A helical minibinder against a Xanthomonadales DUF3060 protein

The surface this binder covered on the DUF3060 domain-containing protein from Xanthomonadales was a patch of short strands and their connecting loops. It offered an exposed phenylalanine, a methionine, a proline and several valines, with glutamates and arginines around them. The 85-residue minibinder lay across it with its third, fourth and fifth helices. All structures and binding changes described here were computed, and none was measured.

Target sequence: MSLLLRTSLLLALGALPFAVPAAKNSSVAEEAGQKMTVSQEGADVVHFCAELEDVSFVGSGNRIEANGPCRSVSIVGSDNSAVLMVQPERVSVDGNNNQVHWIPSDRPKPAITVNGRGNAVDRRKDE

Starting binder: MSEREKFEEFLRELYEVVKKEAGDEVGDEELFKKFMKELAKKNEAYRDFMWNLIKNPKWKERFMKSIREPENLKSFLRLYKKFVQ

Predicted starting complex, target first:
């Protein structure tokens, strides 16, 4: 038992944090076309949904512009202001004092889920 | 200007921005326009996106600036490369 473990440990020890490489690889694959999580605080965030993406913006005090066809948009945090260039299929907000607005289209209106207070989630008026 | 003319002008404008940043990774203007037209034809969400930019010059200007950012350009070029393969 311990002899085999020592041999394995010598090889594995050199690479250890690392027997968990999946965590590192997932960040790259996630951006390439799966679920996307954008975590920022007090930032100007410009995100491009190149393919139909489910994107989650996590954090507070952000100004967010989402370009391209974001399928599902989630805001988690407070005091965020988001403009979605394409009407999504779903908008979810969890937090307070968020604004989420999209340019309307003839496609079906988004399913909207809002938790918290002071949130404004609606189509953008013409400006 | 007709809607067709507005769309063609938008495509030319976008090509100029993308070609400047991407160089040889994107082909000539004719090929790029075919890509964009096919995307708009097959994908309602992309068609909406393009027309929202055409109808909203301030948003178009912001997008044209933002697509130059490395991460955004990379994502856009990945989509383009799938078309030309």
């Amino acid at each position: 038992m311990s002899l085999l473990l020592r041999t394995s440990l010598l090889l594995a020890l050199g690479a250890l944090p690392f027997a968990v490489p999946a965590a590192k690889n997932s960040s790259v694959a996630e951006e390439a076309g799966q679920k996307m999580t954008v975590s920022q605080e007090g930032a100007d965030v410009v995100h491009f949904c190149a393919e139909l993406e489910d994107v989650s913006f996590v954090g507070s005090g952000n100004r967010i512009e989402a370009n391209g066809p974001c399928r599902s948009v989630s805001i988690v945090g407070s005091d965020n202001s988001a403009v979605l260039m394409v009407q999504p299929e779903r908008v979810s907000v969890d937090g307070n004092n968020n604004q989420v607005h999209w340019i309307p289209s003839d496609r079906p209106k988004p399913a909207i889920t809002v938790n918290g207070r002071g949130n404004a989630v609606d189509r953008r008026k013409d400006e | 200007m007709s809607e067709r003319e507005k769309f063609e002008e938008f495509l030319r404008e976008l090509y100029e921005v993308v070609k400047k940043e991407a160089g040889d990774e994107v082909g000539d203007e004719e090929l790029f326009k075919k890509f964009m037209k096919e995307l708009a034809k097959k994908n309602e969400a992309y068609r909406d996106f393009m027309w929202n930019l055409i109808k909203n010059p301030k948003w178009k200007e912001r997008f044209m600036k933002s697509i130059r950012e490395p991460e955004n350009l990379k994502s856009f070029l990945r989509l383009y490369k799938k078309f030309v393969q």

At the start, binder helix 3 put Y46 against target F48, A50 and P69, and F49 against target F48, N67, G68, M85 and V86. Binder F63, N72 and F76 also met target F48, while W59 lay on target V83, M85 and R124. Salt bridges joined binder D48, R62 and K82 to target R107, E65 and E51, respectively. Every mutation was made in the binder, and each variant was compared with its parent, the best design up to that point.

The A45R/D48N variant was predicted to bind the target far less tightly than the parent. Both positions lie on helix 3, where A45 had rested on target P69, and D48 had hydrogen-bonded to target S105 and paired with R107. The variant could not be placed with confidence, so its contacts are unknown. Arginine may be too large beside the proline, and neutral asparagine cannot keep a salt bridge, but the two effects were not separated.

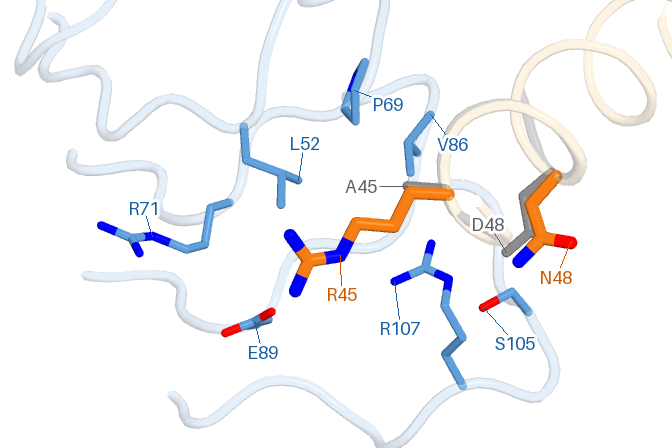
A45R/D48N overlaid on the parent's pose near target P69, S105 and R107, with old side chains gray, new ones orange and target residues blue. These views use one predicted model apiece and draw its polar contacts as dashes; the description keeps to bonds found in a majority of the models.

As a result of Y46M/F49L, much of the predicted affinity was lost. Methionine kept only target P69, giving up the tyrosine's packing on F48 and A50 and its hydrogen bond to the A50 backbone. Leucine still reached target M85 and V86, but no longer F48, N67 or G68. The pose shifted, and new hydrogen bonds from binder N43 to target E51 and binder S66 to target N67 did not compensate. Removing both rings probably left too little of helix 3 against target F48.

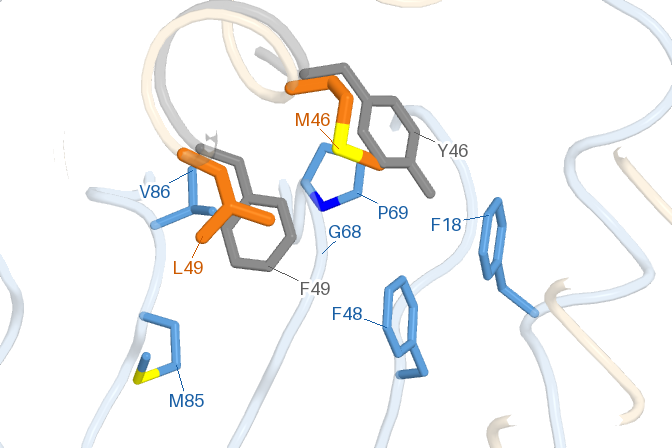
Y46M/F49L near target F48, G68, P69, M85 and V86, with the parent overlaid on the variant's pose.

In the N72D variant, modelled recognition of the target was poorer than in the parent. N72, on helix 5, had lain against target F48. The aspartate met target V46 instead, in a shifted pose where binder N43 hydrogen-bonded to target E51. Aspartate has nearly the shape of asparagine, so the likely trouble was chemical: a negative charge, with no side-chain hydrogen-bond donor, beside a largely nonpolar stretch of strand.

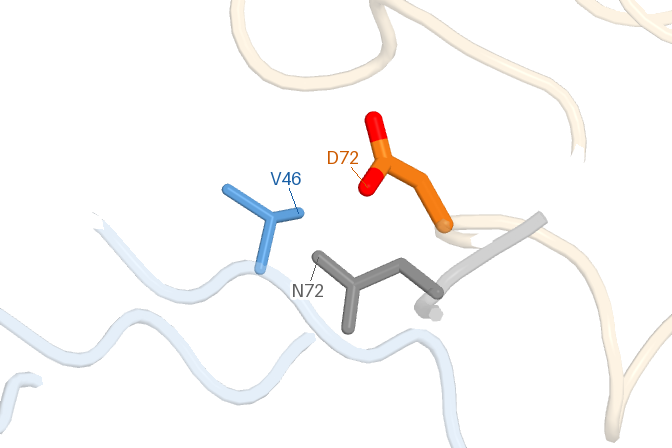
N72D beside target V46, with the parent overlaid on the variant's pose.

The Y46M/V84L variant was predicted to bind more tightly, and it became the parent. Methionine again kept target P69 and gave up the tyrosine's other contacts, while position 84, on helix 5, had no steady contact with either side chain. The gains appeared elsewhere: binder S66 settled on target V46, and binder N72 hydrogen-bonded to the backbone of target V46 and F48. A slimmer residue at 46 may have let the other helices seat better, though L84 could have contributed from within the binder. Since M46 was acceptable here, F49L became the likelier cause of the earlier loss.

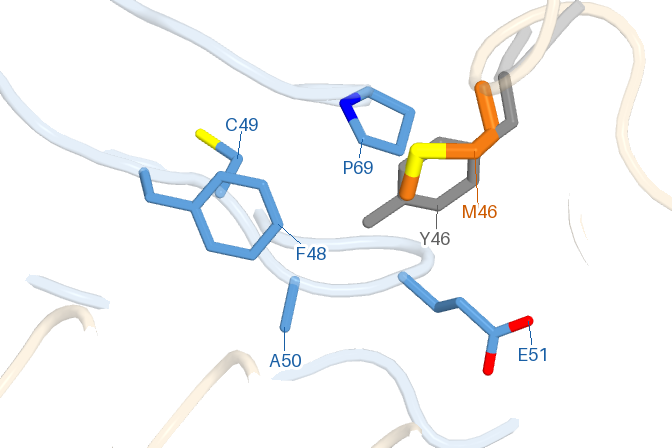
Y46M near target F48, A50, E51 and P69.

With F49I/E69Y, computed affinity fell sharply. F49 had spanned the surface from target F48 to M85 and V86, whereas binder E69, in the loop between helices 4 and 5, had only grazed target V46. No reliable pose emerged. Tyrosine may have disturbed the loop, but this was another large loss involving an aliphatic residue at 49, which suggested that the site needs a broad, flat ring.

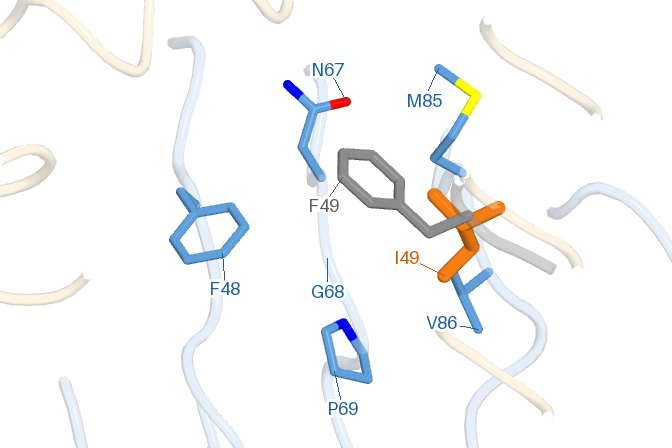
F49I overlaid on the parent's pose among target F48, N67, G68, P69, M85 and V86.

In the R62Y/I67R variant, predicted recognition was far poorer than in the parent. On helix 4, R62 had formed a salt bridge with target E65, despite the like charge of target R63 nearby, and I67 had leaned on target F48. The model found no convincing placement for the variant. Losing the ion pair or bringing a charge into the nonpolar packing around F48 could each account for that.

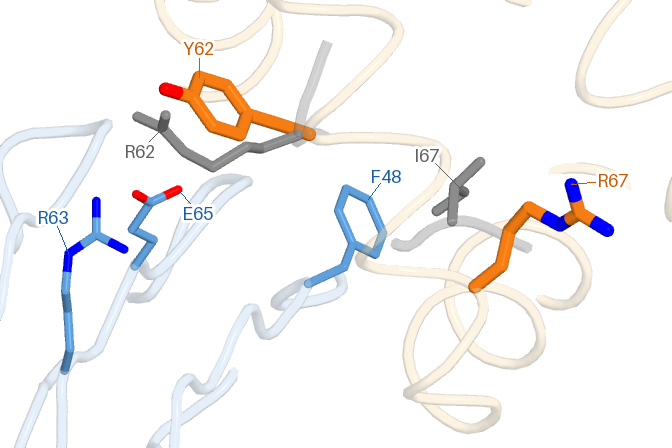
R62Y/I67R overlaid on the parent's pose near target F48, R63 and E65.

The N52V variant was expected to bind more tightly than the parent, and the mutation was carried forward. On helix 3, asparagine had hydrogen-bonded to the backbone of target M85 and touched I103. Valine gave up that bond and packed against both residues, while binder E44 lost its contact with target R107. Methionine and isoleucine make a greasy surface, and covering it with a nonpolar side chain was apparently worth more than the hydrogen bond.

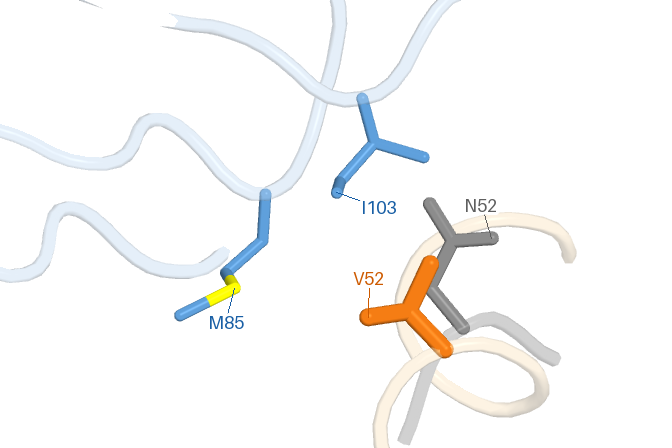
N52V against target M85 and I103.

As a result of M46Y, modelled affinity dropped steeply. The methionine had rested on target P69, and with the original tyrosine restored there was no trustworthy pose. Tyrosine had been accommodated in the starting design, so it is not excluded from this site in general. In a binder now carrying V52 and L84, however, methionine was strongly preferred, perhaps because the ring no longer suited the way the helices sat.

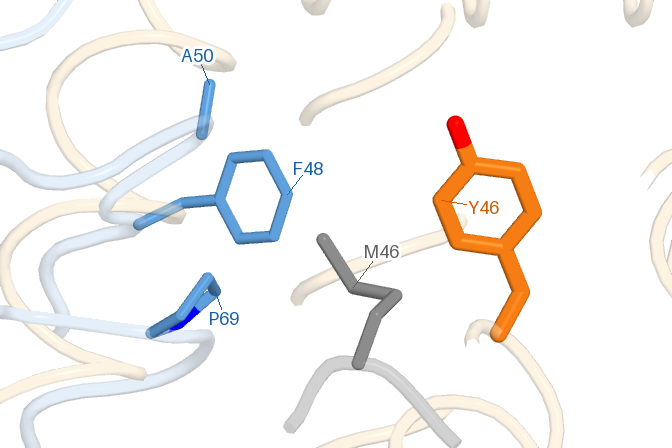
M46Y overlaid on the parent's pose near target F48, A50 and P69.

In the E69Q/S75N variant, computed recognition was much poorer than in the parent. Glutamine brushed target V46 just as glutamate had. On helix 5, S75 had been only lightly in touch with target F48 and A50, whereas asparagine hydrogen-bonded to the F48 backbone and packed on A50. Binder N72 gained target H47, R62 moved away from target R63, and L79 lost target A50. These mostly favorable-looking changes do not explain so large a loss.

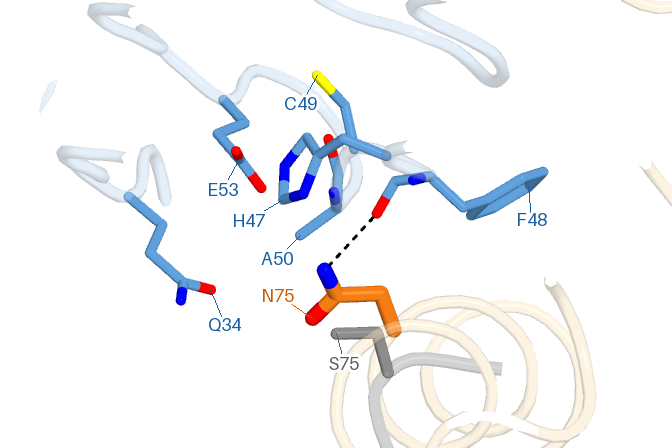
S75N near target H47, F48, C49 and A50.

The M50F/E69S variant was predicted to bind more tightly and replaced the parent. Position 50, on helix 3, had no steady target contact before or after, and serine at 69 gave up the glancing contact with target V46. Binder N72 now packed on target H47 and S75 on target A50, while I67 left target F48 and L79 left A50. The effect was presumably indirect, through the binder's own packing or its loop, and neither mutation can be credited alone.

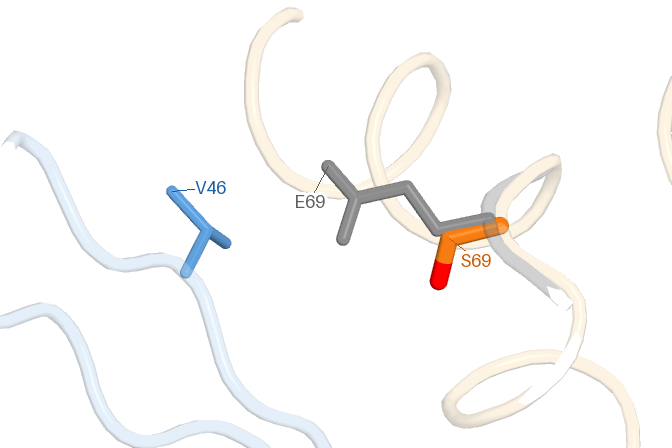
E69S near target V46.

M64L/L79A cost a large part of the predicted affinity. Position 64, on helix 4, stayed clear of the target. L79, on helix 5, had packed against target E51, but alanine only skimmed target F48, C49 and A50. Binder N72 also lost target H47 and its hydrogen bond to the F48 backbone, and S75 lost target A50. The leucine may have braced helix 5 against this edge of the site, although an internal effect of M64L remains possible.

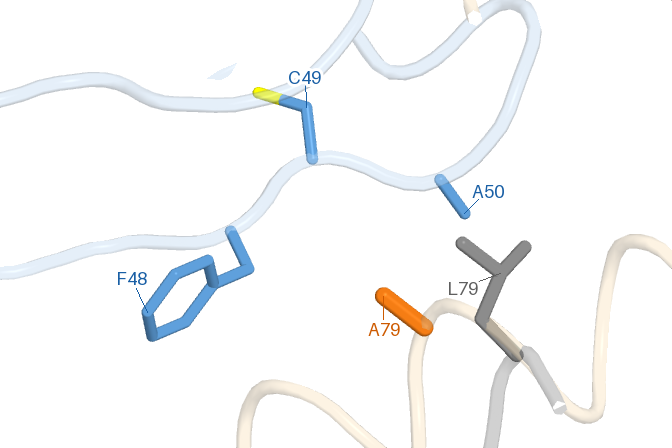
L79A near target F48, C49 and A50, with the parent overlaid on the variant's pose.

In the K37Y/S69Q variant, modelled recognition was about equal to that of the parent, which was kept. K37, on helix 2, had no steady contact, and tyrosine merely brushed target L10, outside the main site. Glutamine at 69 grazed target V46. Binder I67 and L79 regained target F48 and A50, respectively, while S75 lost A50. Such marginal contacts seemed to trade against each other at little cost.

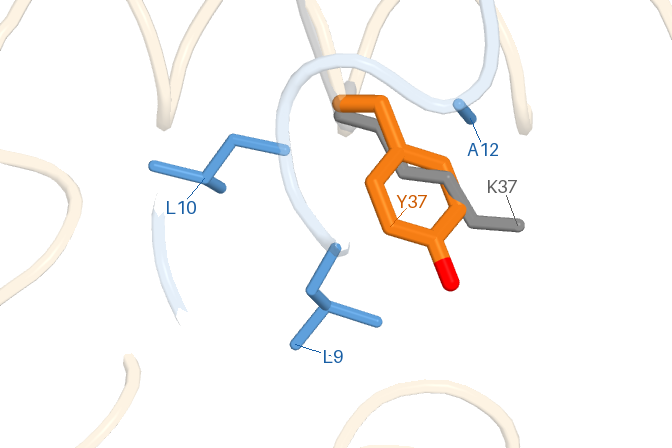
K37Y near target L9, L10 and A12, with the parent overlaid on the variant's pose.

The K41E/S75T variant was predicted to bind about as tightly as the parent and was not retained. The charge reversal on helix 2 involved no steady target contact, and threonine sat on target F48 and A50 as serine had. Binder L79 gained target A50, while N72 lost target H47 and R78 lost a hydrogen bond to target Q34. There appeared to be room for the extra methyl group, but no net reward.

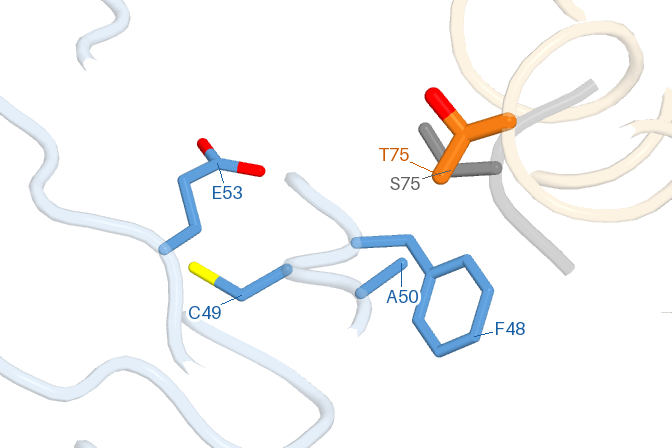
S75T, from K41E/S75T, near target F48, C49, A50 and E53.

With N43S/S75T, computed affinity was neither appreciably gained nor lost, and the parent stood. N43, in the loop before helix 3, had lightly touched target E51, and serine did not keep that contact. Threonine again lay on target F48 and A50, with the same changes at binder N72, R78 and L79. The touch between binder N43 and target E51 therefore looked dispensable.

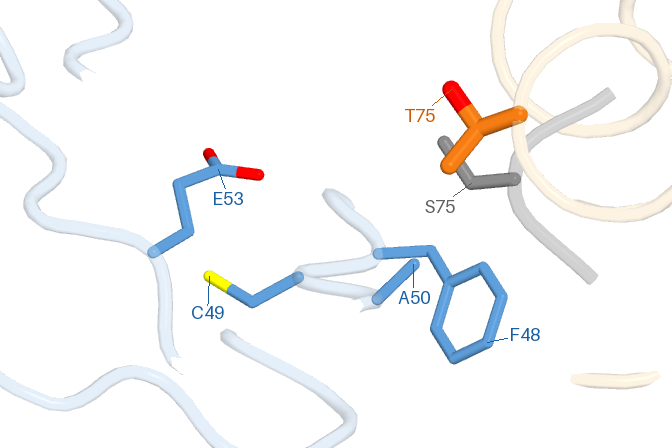
S75T, from N43S/S75T, near target F48, C49, A50 and E53.

In the N43V variant, predicted recognition was far poorer than in the parent. Valine grazed target E51 much as asparagine had, but binder D48 lost its salt bridge to target R107, S75 lost target A50, and L79 lost target E51. Only binder E44 gained, packing on target R107. Since serine had been tolerated, the likely cause lay in the loop itself. Asparagine and serine can both cap the start of a helix, whereas branched, nonpolar valine cannot and may have displaced helix 3.

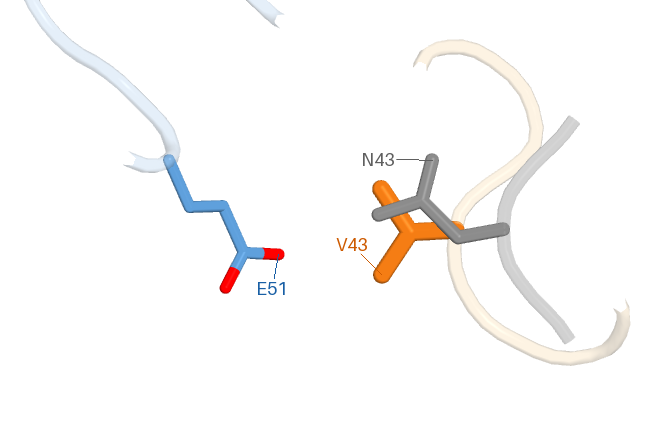
N43V beside target E51.

The S69Q/S75T variant was expected to bind about as tightly as the parent and did not replace it. Glutamine brushed target V46, threonine kept target F48 and A50, and the other contacts were unchanged. The repeated tolerance of Q69 suggested that S75N had caused the loss in E69Q/S75N, perhaps because asparagine fits that spot less well than a compact hydroxyl side chain, although the parent was different then.

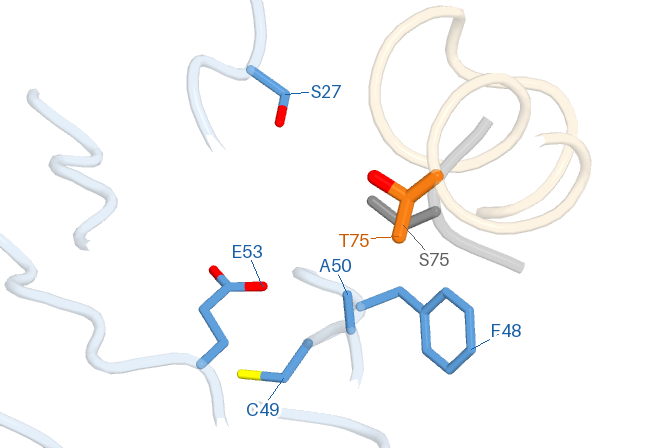
S75T, from S69Q/S75T, near target F48, C49, A50 and E53.

The best design overall was thus Y46M/M50F/N52V/E69S/V84L. It was predicted to bind far more tightly than the starting binder, with a confidently modelled interface in which binder M46 reached target F48 as well as P69.

Final binder: MSEREKFEEFLRELYEVVKKEAGDEVGDEELFKKFMKELAKKNEAMRDFFWVLIKNPKWKERFMKSIRSPENLKSFLRLYKKFLQ

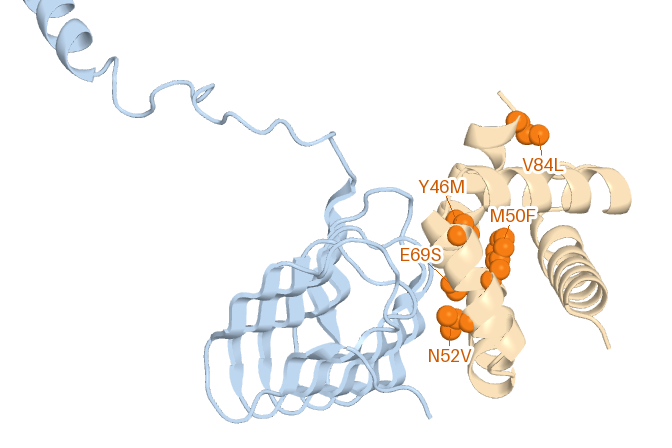
The final complex, with the target pale blue, the binder pale orange and side chains that differ from the start as orange spheres.

What the predictions favor against this target is a nonpolar enclosure around target F48, built from binder M46, F49, F63 and F76, with the ring at 49 extending to target M85 and V86. The neighboring patch at target M85 and I103 suits valine at 52 better than asparagine, with binder W59 alongside. Along target V46 to A50, the predictions favor a neutral asparagine at 72 to bond with the backbone, serine or threonine at 75, and leucine at 79 against target E51. The best design also keeps salt bridges from binder D48, R62 and K82 to target R107, E65 and E51, though none was tested alone.

The clearest things to avoid are aspartate at 72, valine in place of a small polar residue at 43, and a return to tyrosine at 46 once V52 and L84 are present. Aliphatic residues at 49, arginine at 45 or 67, asparagine at 75 and alanine at 79 are also suspect, though each was seen only with a second mutation. Binder positions 37 and 41, and glutamine for serine at 69, appeared to make little difference to predicted binding.